The starting design is an 87-residue minibinder that lays two helices against a largely helical patch on its target, a protein adenylyltransferase (possibly just one domain of it).

Target sequence: MIGKEDILRFIRQNRQYLKELFYIKKIGLFGSFVQNEQTEDSDIDIIIKLEDNTPSIYELKEELGVFFGDQFQRDVDIARKKYLKSYVKVQINNEAVYVE

Starting design: HESLERRRRQASLREQIVANGRKLLRAVRRAGLRKKLARAFRGIAFDAMRIMVEATPATEENEQKLKEALESLKAAIVEVRRLGAQQ

Here is the predicted structure of the unmutated complex.
């Protein structure tokens, strides 16, 4: 079963690609995988911060979802930090593991 | 003069790889391919764009990798469209 470190390693290995092609300023993992509560059916929950004025954000999020989904053969939820309500943002920031 | 031309050529190759990589991803989305086959073609797109990111500095060897990545993308786009038309 895949776990937190498998996903974080994949992010680290592709960090330059994520920066250049997806305009990702910050990227992190949260949810069940960070808590080590994942099952074989668990979605991968990813939080991102994009560079200002990023074009075609909907298309980029879709591409990013299939990028991770194809690697891990799981549903992927891509959340943007900018659009989270303050309470939710605090919850996610407290648990999220970010990759530089 | 030759240095400037090489820099322009490399920049053009990188721009084309990004454009064609995303074109391939769009073509796969439209083609209605079976899940495993669609994933294989998306993998070609992601690999080519990753090669572009990793092919620095601009050596002759890395330029050849860029050219090959671009040709792979163009071939994959043609094939995806052909397969989509059969469905």
């Amino acid at each position: 079963m895949i776990g937190k470190e498998d996903i974080l390693r994949f992010i680290r290995q592709n960090r330059q690609y994520l920066k250049e092609l997806f305009y990702i300023k910050k990227i992190g993992l949260f949810g069940s995988f960070v808590q080590n509560e994942q099952t074989e059916d668990s979605d991968i929950d990813i939080i991102i911060k994009l560079e200002d004025n990023t074009p075609s954000i909907y298309e980029l999020k879709e591409e990013l979802g299939v990028f991770f989904g194809d690697q891990f053969q799981r549903d992927v939820d891509i959340a943007r930090k900018k659009y989270l309500k303050s309470y939710v943002k605090v919850q996610i920031n407290n648990e999220a593991v970010y990759v530089e | 003069h030759e240095s400037l031309e090489r820099r322009r050529r490399q920049a053009s190759l990188r721009e084309q790889i990004v454009a064609n990589g995303r074109k391939l991803l769009r073509a796969v989305r439209r083609a209605g391919l079976r899940k495993k086959l669609a994933r294989a073609f998306r993998g070609i797109a992601f690999d080519a764009m990753r090669i572009m990111v990793e092919a620095t500095p601009a050596t002759e060897e890395n330029e050849q990798k860029l050219k090959e990545a671009l040709e792979s993308l163009k071939a994959a786009i043609v094939e995806v469209r052909r397969l989509g038309a059969q469905q």

All structures and outcomes here are computed predictions rather than measurements, and real binding may differ.

On binder helix 1, Arg22, Arg26 and Arg29 form salt bridges with the target's Glu63, Glu59 and Glu62 respectively, while Val18 rests on target Leu21 and Leu25 on target Glu63. On helix 2, Arg39 and Arg42 meet target Asp70, Phe46 covers target Val66 and Phe67, and Arg50 hydrogen-bonds to target Asn14. The binder's Met49, Met52 and Val53 lie along the target helix bearing Tyr17 and Leu21. Every mutation below is in the binder.

## Round 1

Q: Arg22 pairs with target Glu63 and hydrogen-bonds to the backbone of target Leu21, while Arg39 leans on target Asp70 and Gln73. Is the binder predicted to bind better with R22H and R39E?

A: No, about the same, so neither is kept. His22 hydrogen-bonds to target Glu63. Glu39 brings a like charge near target Asp70 but hydrogen-bonds to target Gln73, and binder Arg14 gains a salt bridge to target Glu20. Gains and losses may cancel.

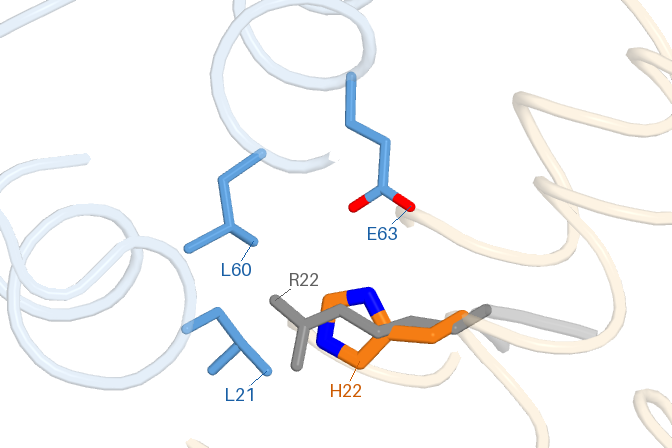
R22H beside target Leu21, Leu60 and Glu63, with the old side chain gray, the new one orange and target residues blue. In every panel, a dashed line is a polar contact in that particular model; the description keeps to bonds found in a majority of the models.

## Round 2

Q: Gly43, in helix 2, has no consistent contact with the target. Up, down or flat: how does G43A affect predicted binding?

A: Up, and G43A enters the working design. Ala43 has no consistent contact either. Alanine favors a helix more than glycine does, so it may steady the stretch carrying binder Arg42 and Phe46.

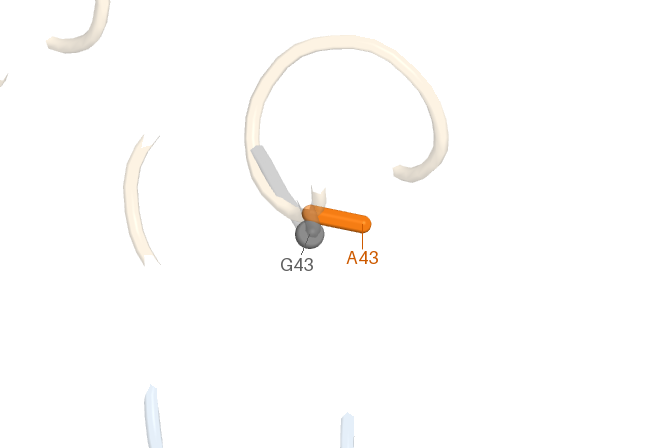
G43A, with no target residue near enough to draw.

## Round 3

Q: Leu25, in helix 1, rests against target Glu63. Suppose L25M were present: would the design be a poorer binder in the prediction?

A: Yes, a much poorer one, which cannot be placed reliably on the target. Methionine is also hydrophobic, but it is unbranched and more flexible, so leucine's shape may be what matters.

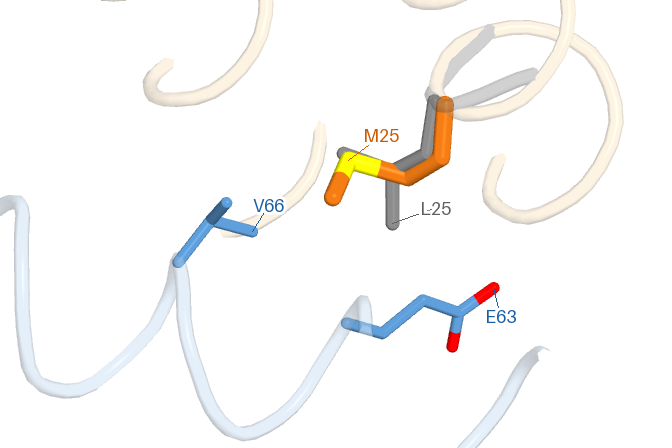
L25M overlaid on the earlier design's pose, near target Glu63 and Val66.

## Round 4

Q: Neither Arg30 in helix 1 nor Leu37 in helix 2 steadily touches the target. Is modelled binding impaired by R30E with L37A?

A: Not at all; it is enhanced, and both mutations join the working design. Neither new residue engages the target, so contacts do not explain the gain, and this round cannot divide the credit.

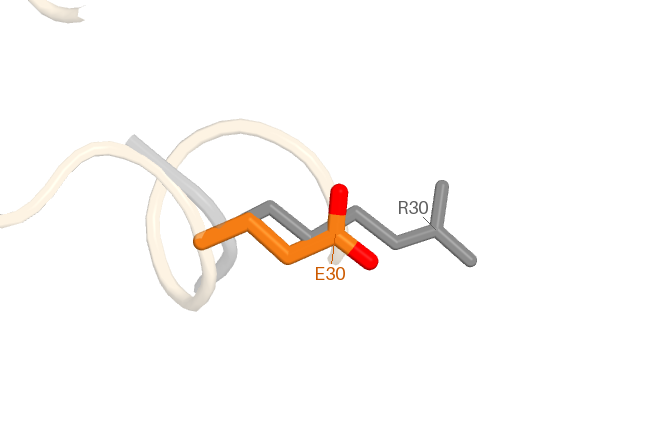
R30E, with no target residue within drawing range.

## Round 5

Q: Arg29, in helix 1, lies against target Glu62 and forms a salt bridge with it. What happens to predicted binding in the R29A variant?

A: It goes down. Ala29 loses hold of the target, and binder Arg22 no longer sits snugly against target Glu63. Arginine's reach and positive charge probably help hold helix 1 along this acidic surface.

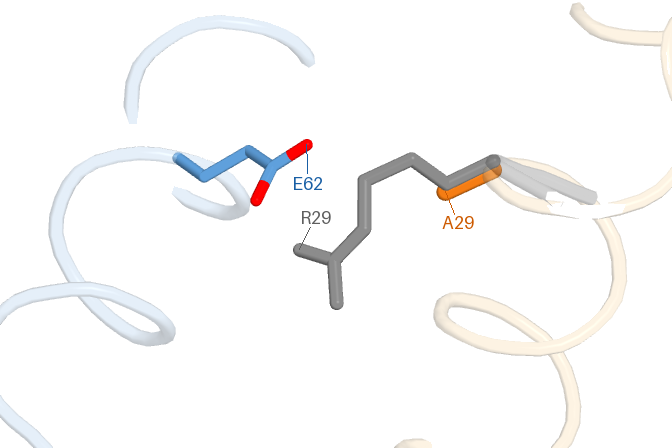
R29A beside target Glu62.

## Round 6

Q: Arg22 touches target Leu21 and Glu63, with a backbone hydrogen bond to the first and a salt bridge to the second. Is the binder expected to bind better with R22M?

A: No, far worse, and no dependable bound arrangement emerges. Methionine keeps much of arginine's length, but its side chain cannot donate a hydrogen bond. Histidine can, which may be why it is tolerated in round 1.

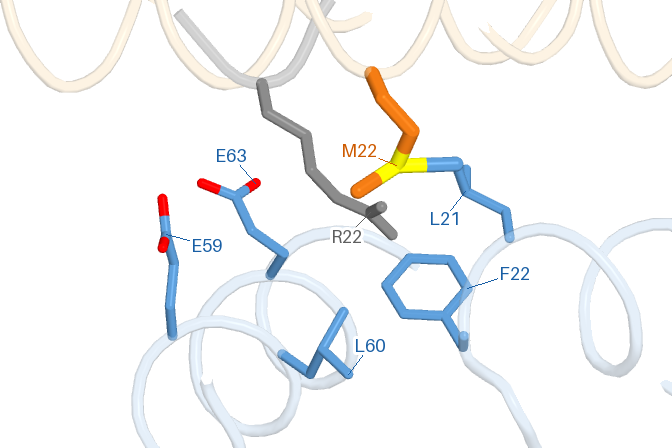
R22M among target Leu21, Phe22, Glu59, Leu60 and Glu63.

## Round 7

Q: Glu30 in helix 1 and Ile51 in helix 2 both lack lasting target contacts. Up, down or flat: where does computed binding go with E30R and I51F?

A: Up, and both are carried forward, restoring the original Arg30. Neither new residue holds a target contact, but binder Arg50 now meets target Phe67, while binder Met49 and Met52 leave target Leu21. The bulkier Phe51 may shift how helix 2 sits, though it is not tested alone.

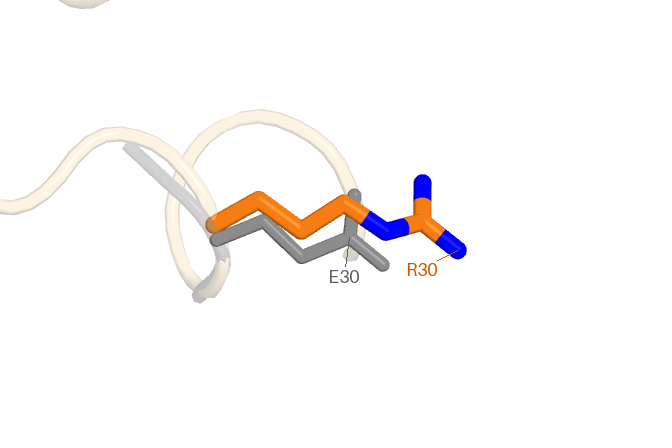
E30R, too far from the target for any of its residues to appear.

## Round 8

Q: In helix 2, Arg42 touches target Val66 and pairs with target Asp70. Arg50 hydrogen-bonds to target Asn14 and lies against target Tyr17 and Phe67. With R42K and R50H, would this become a poorer predicted binder?

A: Yes, far poorer, with no trustworthy placement on the target. Lysine keeps the charge but lacks arginine's broad hydrogen-bonding tip, and histidine is shorter and mostly neutral. Either mutation, or both, could be responsible.

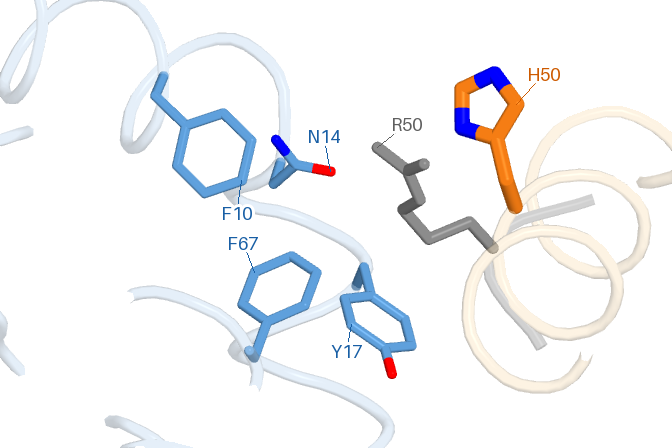
R50H superimposed on the earlier design's pose, with target Phe10, Asn14, Tyr17 and Phe67.

## Round 9

Q: Arg50 spans target Asn14, Tyr17 and Phe67, and Val53, a turn further along, nestles against target Gln16, Tyr17 and Glu20. Is predicted binding impaired by R50Y with V53S?

A: Yes, severely. Each new residue keeps only target Tyr17, although binder Met52 regains target Leu21. Losing the hydrogen bond to target Asn14 and losing valine's nonpolar surface may both contribute.

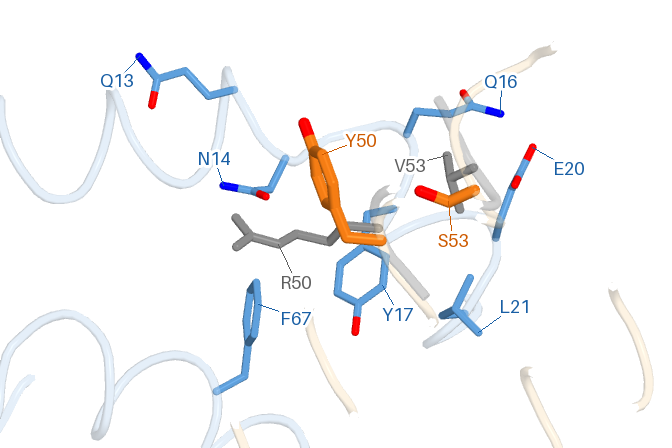
R50Y and V53S facing target residues that include Asn14, Gln16, Tyr17, Glu20 and Phe67.

## Round 10

Q: Arg29 forms a salt bridge with target Glu62, and Arg39 contacts target Asp70 and Gln73. What happens to modelled binding with R29P and R39P?

A: It drops sharply, and the binder's position becomes uncertain. Proline lacks the backbone amide hydrogen that a helix uses, so these mutations may distort the helices as well as remove contacts.

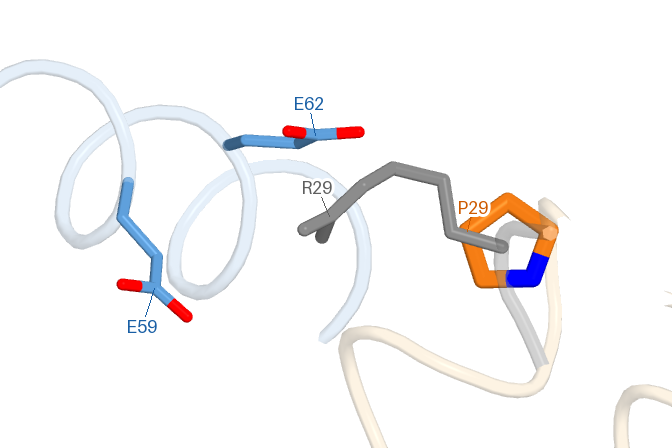
R29P laid over the earlier design's pose, near target Glu59 and Glu62.

## Round 11

Q: Asn20 in helix 1 and Ala48 in helix 2 have no regular partner on the target. Is the binder predicted to bind better with N20Q and A48L?

A: No, about the same, and the working design is unchanged. Neither larger side chain finds a partner. Binder Met49 returns to target Leu21 without evident benefit.

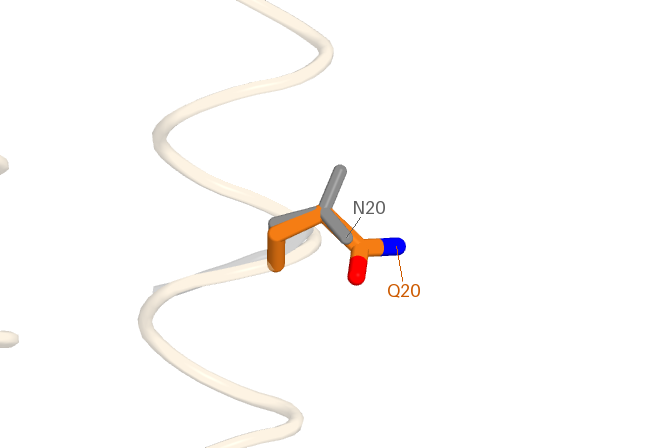
N20Q, with no target residue close enough to show.

## Round 12

Q: Phe46, in helix 2, sits on target Val66 and Phe67. Up, down or flat: how does F46L affect expected binding?

A: Far down, with no convincing bound structure. Hydrophobicity alone seems insufficient here: a broad aromatic ring probably covers this nonpolar patch in a way the smaller leucine cannot.

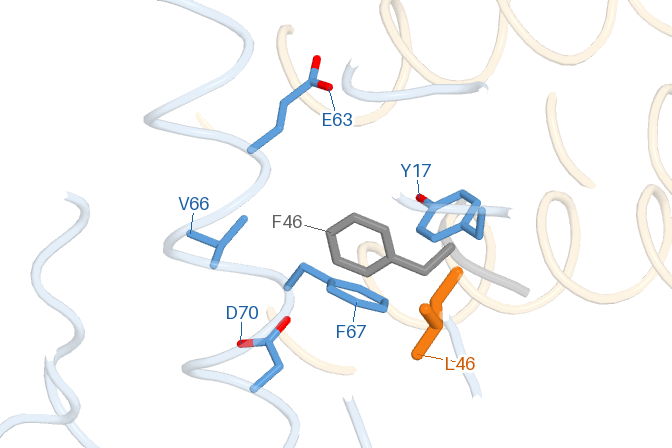
F46L placed on the earlier design's pose, among target Tyr17, Glu63, Val66, Phe67 and Asp70.

## Round 13

Q: Arg39, early in helix 2, extends along target Asp70 and Gln73. Suppose R39A were present: would the modelled design be a poorer binder?

A: Yes, a poorer one. Ala39 only grazes target Asp70 and loses target Gln73, suggesting that this position needs a longer side chain.

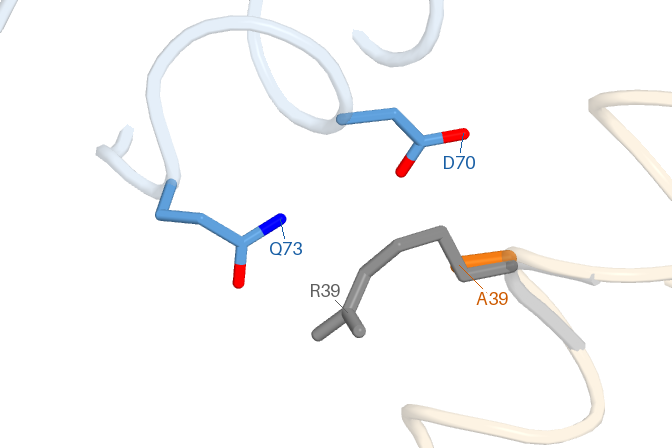
R39A beside target Asp70 and Gln73.

## Round 14

Q: Arg34, in the loop between helices 1 and 2, makes no persistent target contact. Is computed binding impaired by R34P?

A: No, it is preserved, though the mutation is not adopted. Pro34 also stays out of the interface. Loops often accommodate proline more readily than helices do, which may explain the contrast with round 10.

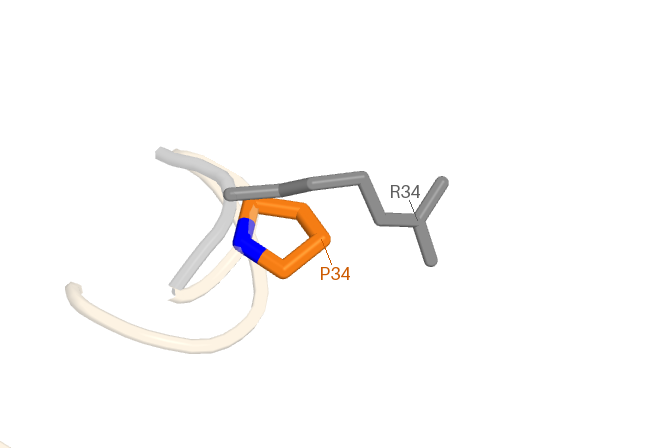
R34P, with no target residue near enough to include.

## Round 15

Q: Neither Asn20 in helix 1 nor Ala58 in a loop holds on to the target. What happens to predicted binding with N20A and A58V?

A: It stays about level, and neither mutation is kept. The replacements form no stable target contacts, and both positions appear tolerant of modest changes.

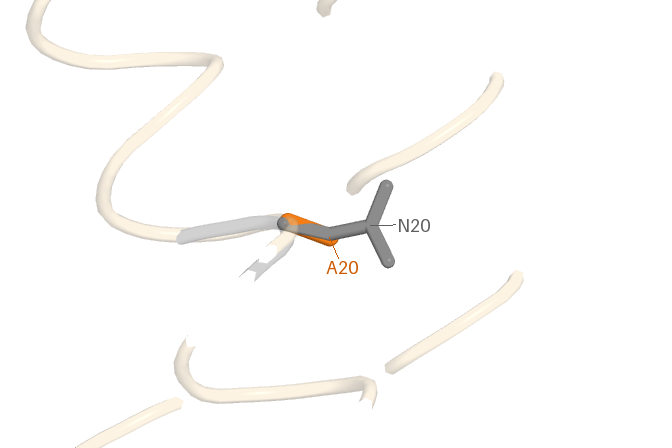
N20A, with the target's residues too distant to draw.

## Round 16

Q: Arg39 still rests on target Asp70 and Gln73. Is the binder expected to bind better with R39T?

A: No, worse. Thr39 keeps target Asp70 but not Gln73, and binder Arg29 loses its close packing with target Glu62. Like alanine, threonine may be too short. The glutamate tolerated alongside R22H in round 1 does reach target Gln73, hinting that length matters more here than charge.

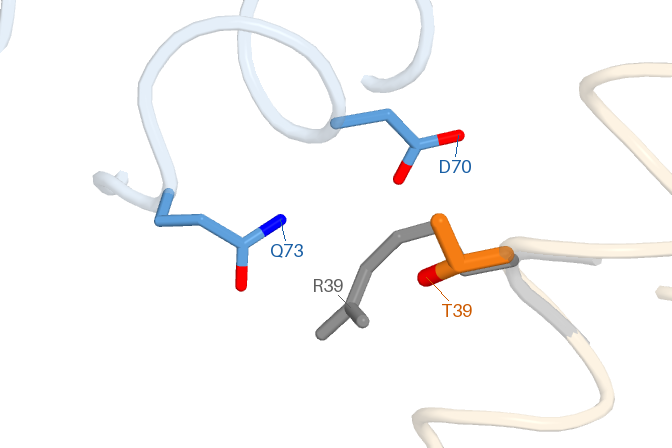
R39T next to target Asp70 and Gln73.

## Round 17

Q: Arg22 links the target's Leu21 backbone and Glu63, while Arg39 meets target Asp70 and Gln73. Up, down or flat: how do R22V and R39E together affect predicted binding?

A: Steeply down, leaving no reliable picture of the complex. R39E also appears in the neutral round 1, so suspicion falls on valine, which is short and cannot hydrogen-bond through its side chain. The working design differs between those rounds, however, so the comparison is imperfect.

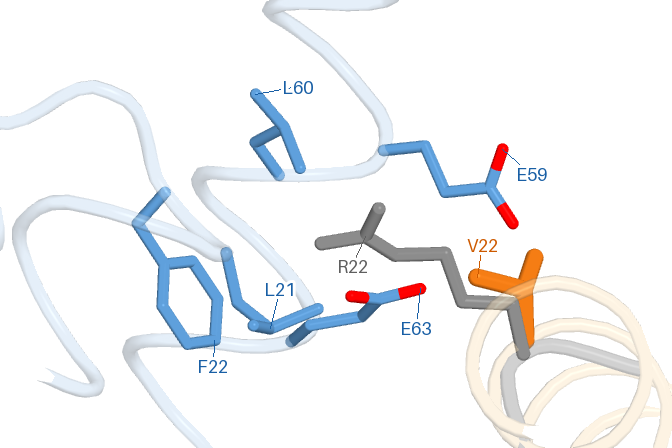
R22V overlaid on the earlier design's pose, with target Leu21, Phe22, Glu59, Leu60 and Glu63.

## Round 18

Q: Arg29 pairs with target Glu62, and Arg42 pairs with target Asp70 while touching target Val66. Given R29D and R42N, would the design be a poorer binder in the prediction?

A: Yes, a far poorer one, and its placement is unresolved. Aspartate would face a like charge at target Glu62, and neutral asparagine cannot form a salt bridge with target Asp70. Both plausibly hurt, but their shares are unknown.

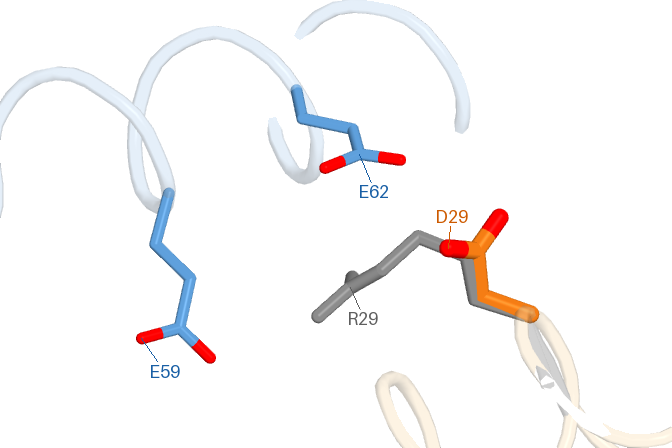
R29D superimposed on the earlier design's pose, near target Glu59 and Glu62.

## The final design

The best design overall is the working design from round 7, which carries L37A, G43A and I51F and is predicted to bind far better than the start.

Final sequence: HESLERRRRQASLREQIVANGRKLLRAVRRAGLRKKAARAFRAIAFDAMRFMVEATPATEENEQKLKEALESLKAAIVEVRRLGAQQ

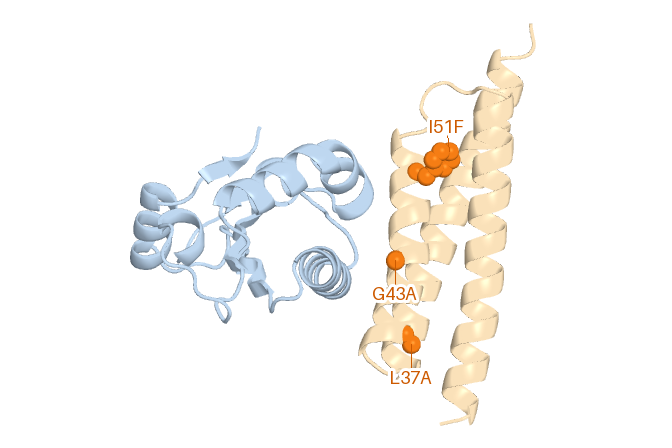
The whole final complex, with the target pale blue, the binder pale orange and the side chains that differ from the start as orange spheres.

## What this target wants

The predictions favor long, positive side chains facing the target's acidic helix: binder Arg26, Arg29, Arg22 and Arg42 opposite target Glu59, Glu62, Glu63 and Asp70, although Arg26 is never varied. Binder position 22 appears to need a hydrogen-bond donor, and position 39 enough length to reach target Gln73.

They also favor particular shapes, with binder Leu25 against target Glu63 and the ring of binder Phe46 over target Val66 and Phe67. Around target Asn14 and Tyr17, they prefer the binder's hydrogen-bonding Arg50 and nonpolar Val53, on evidence from paired mutations only.

The predictions argue against shortening the interface arginines to small side chains, putting a nonpolar residue at position 22, or placing proline in the contact helices, and even mild-looking swaps at positions 25 and 46 are costly. All the retained mutations lie in helix 2 and lack steady target contacts, so the favored course is to keep the contact side chains and adjust the helix that presents them.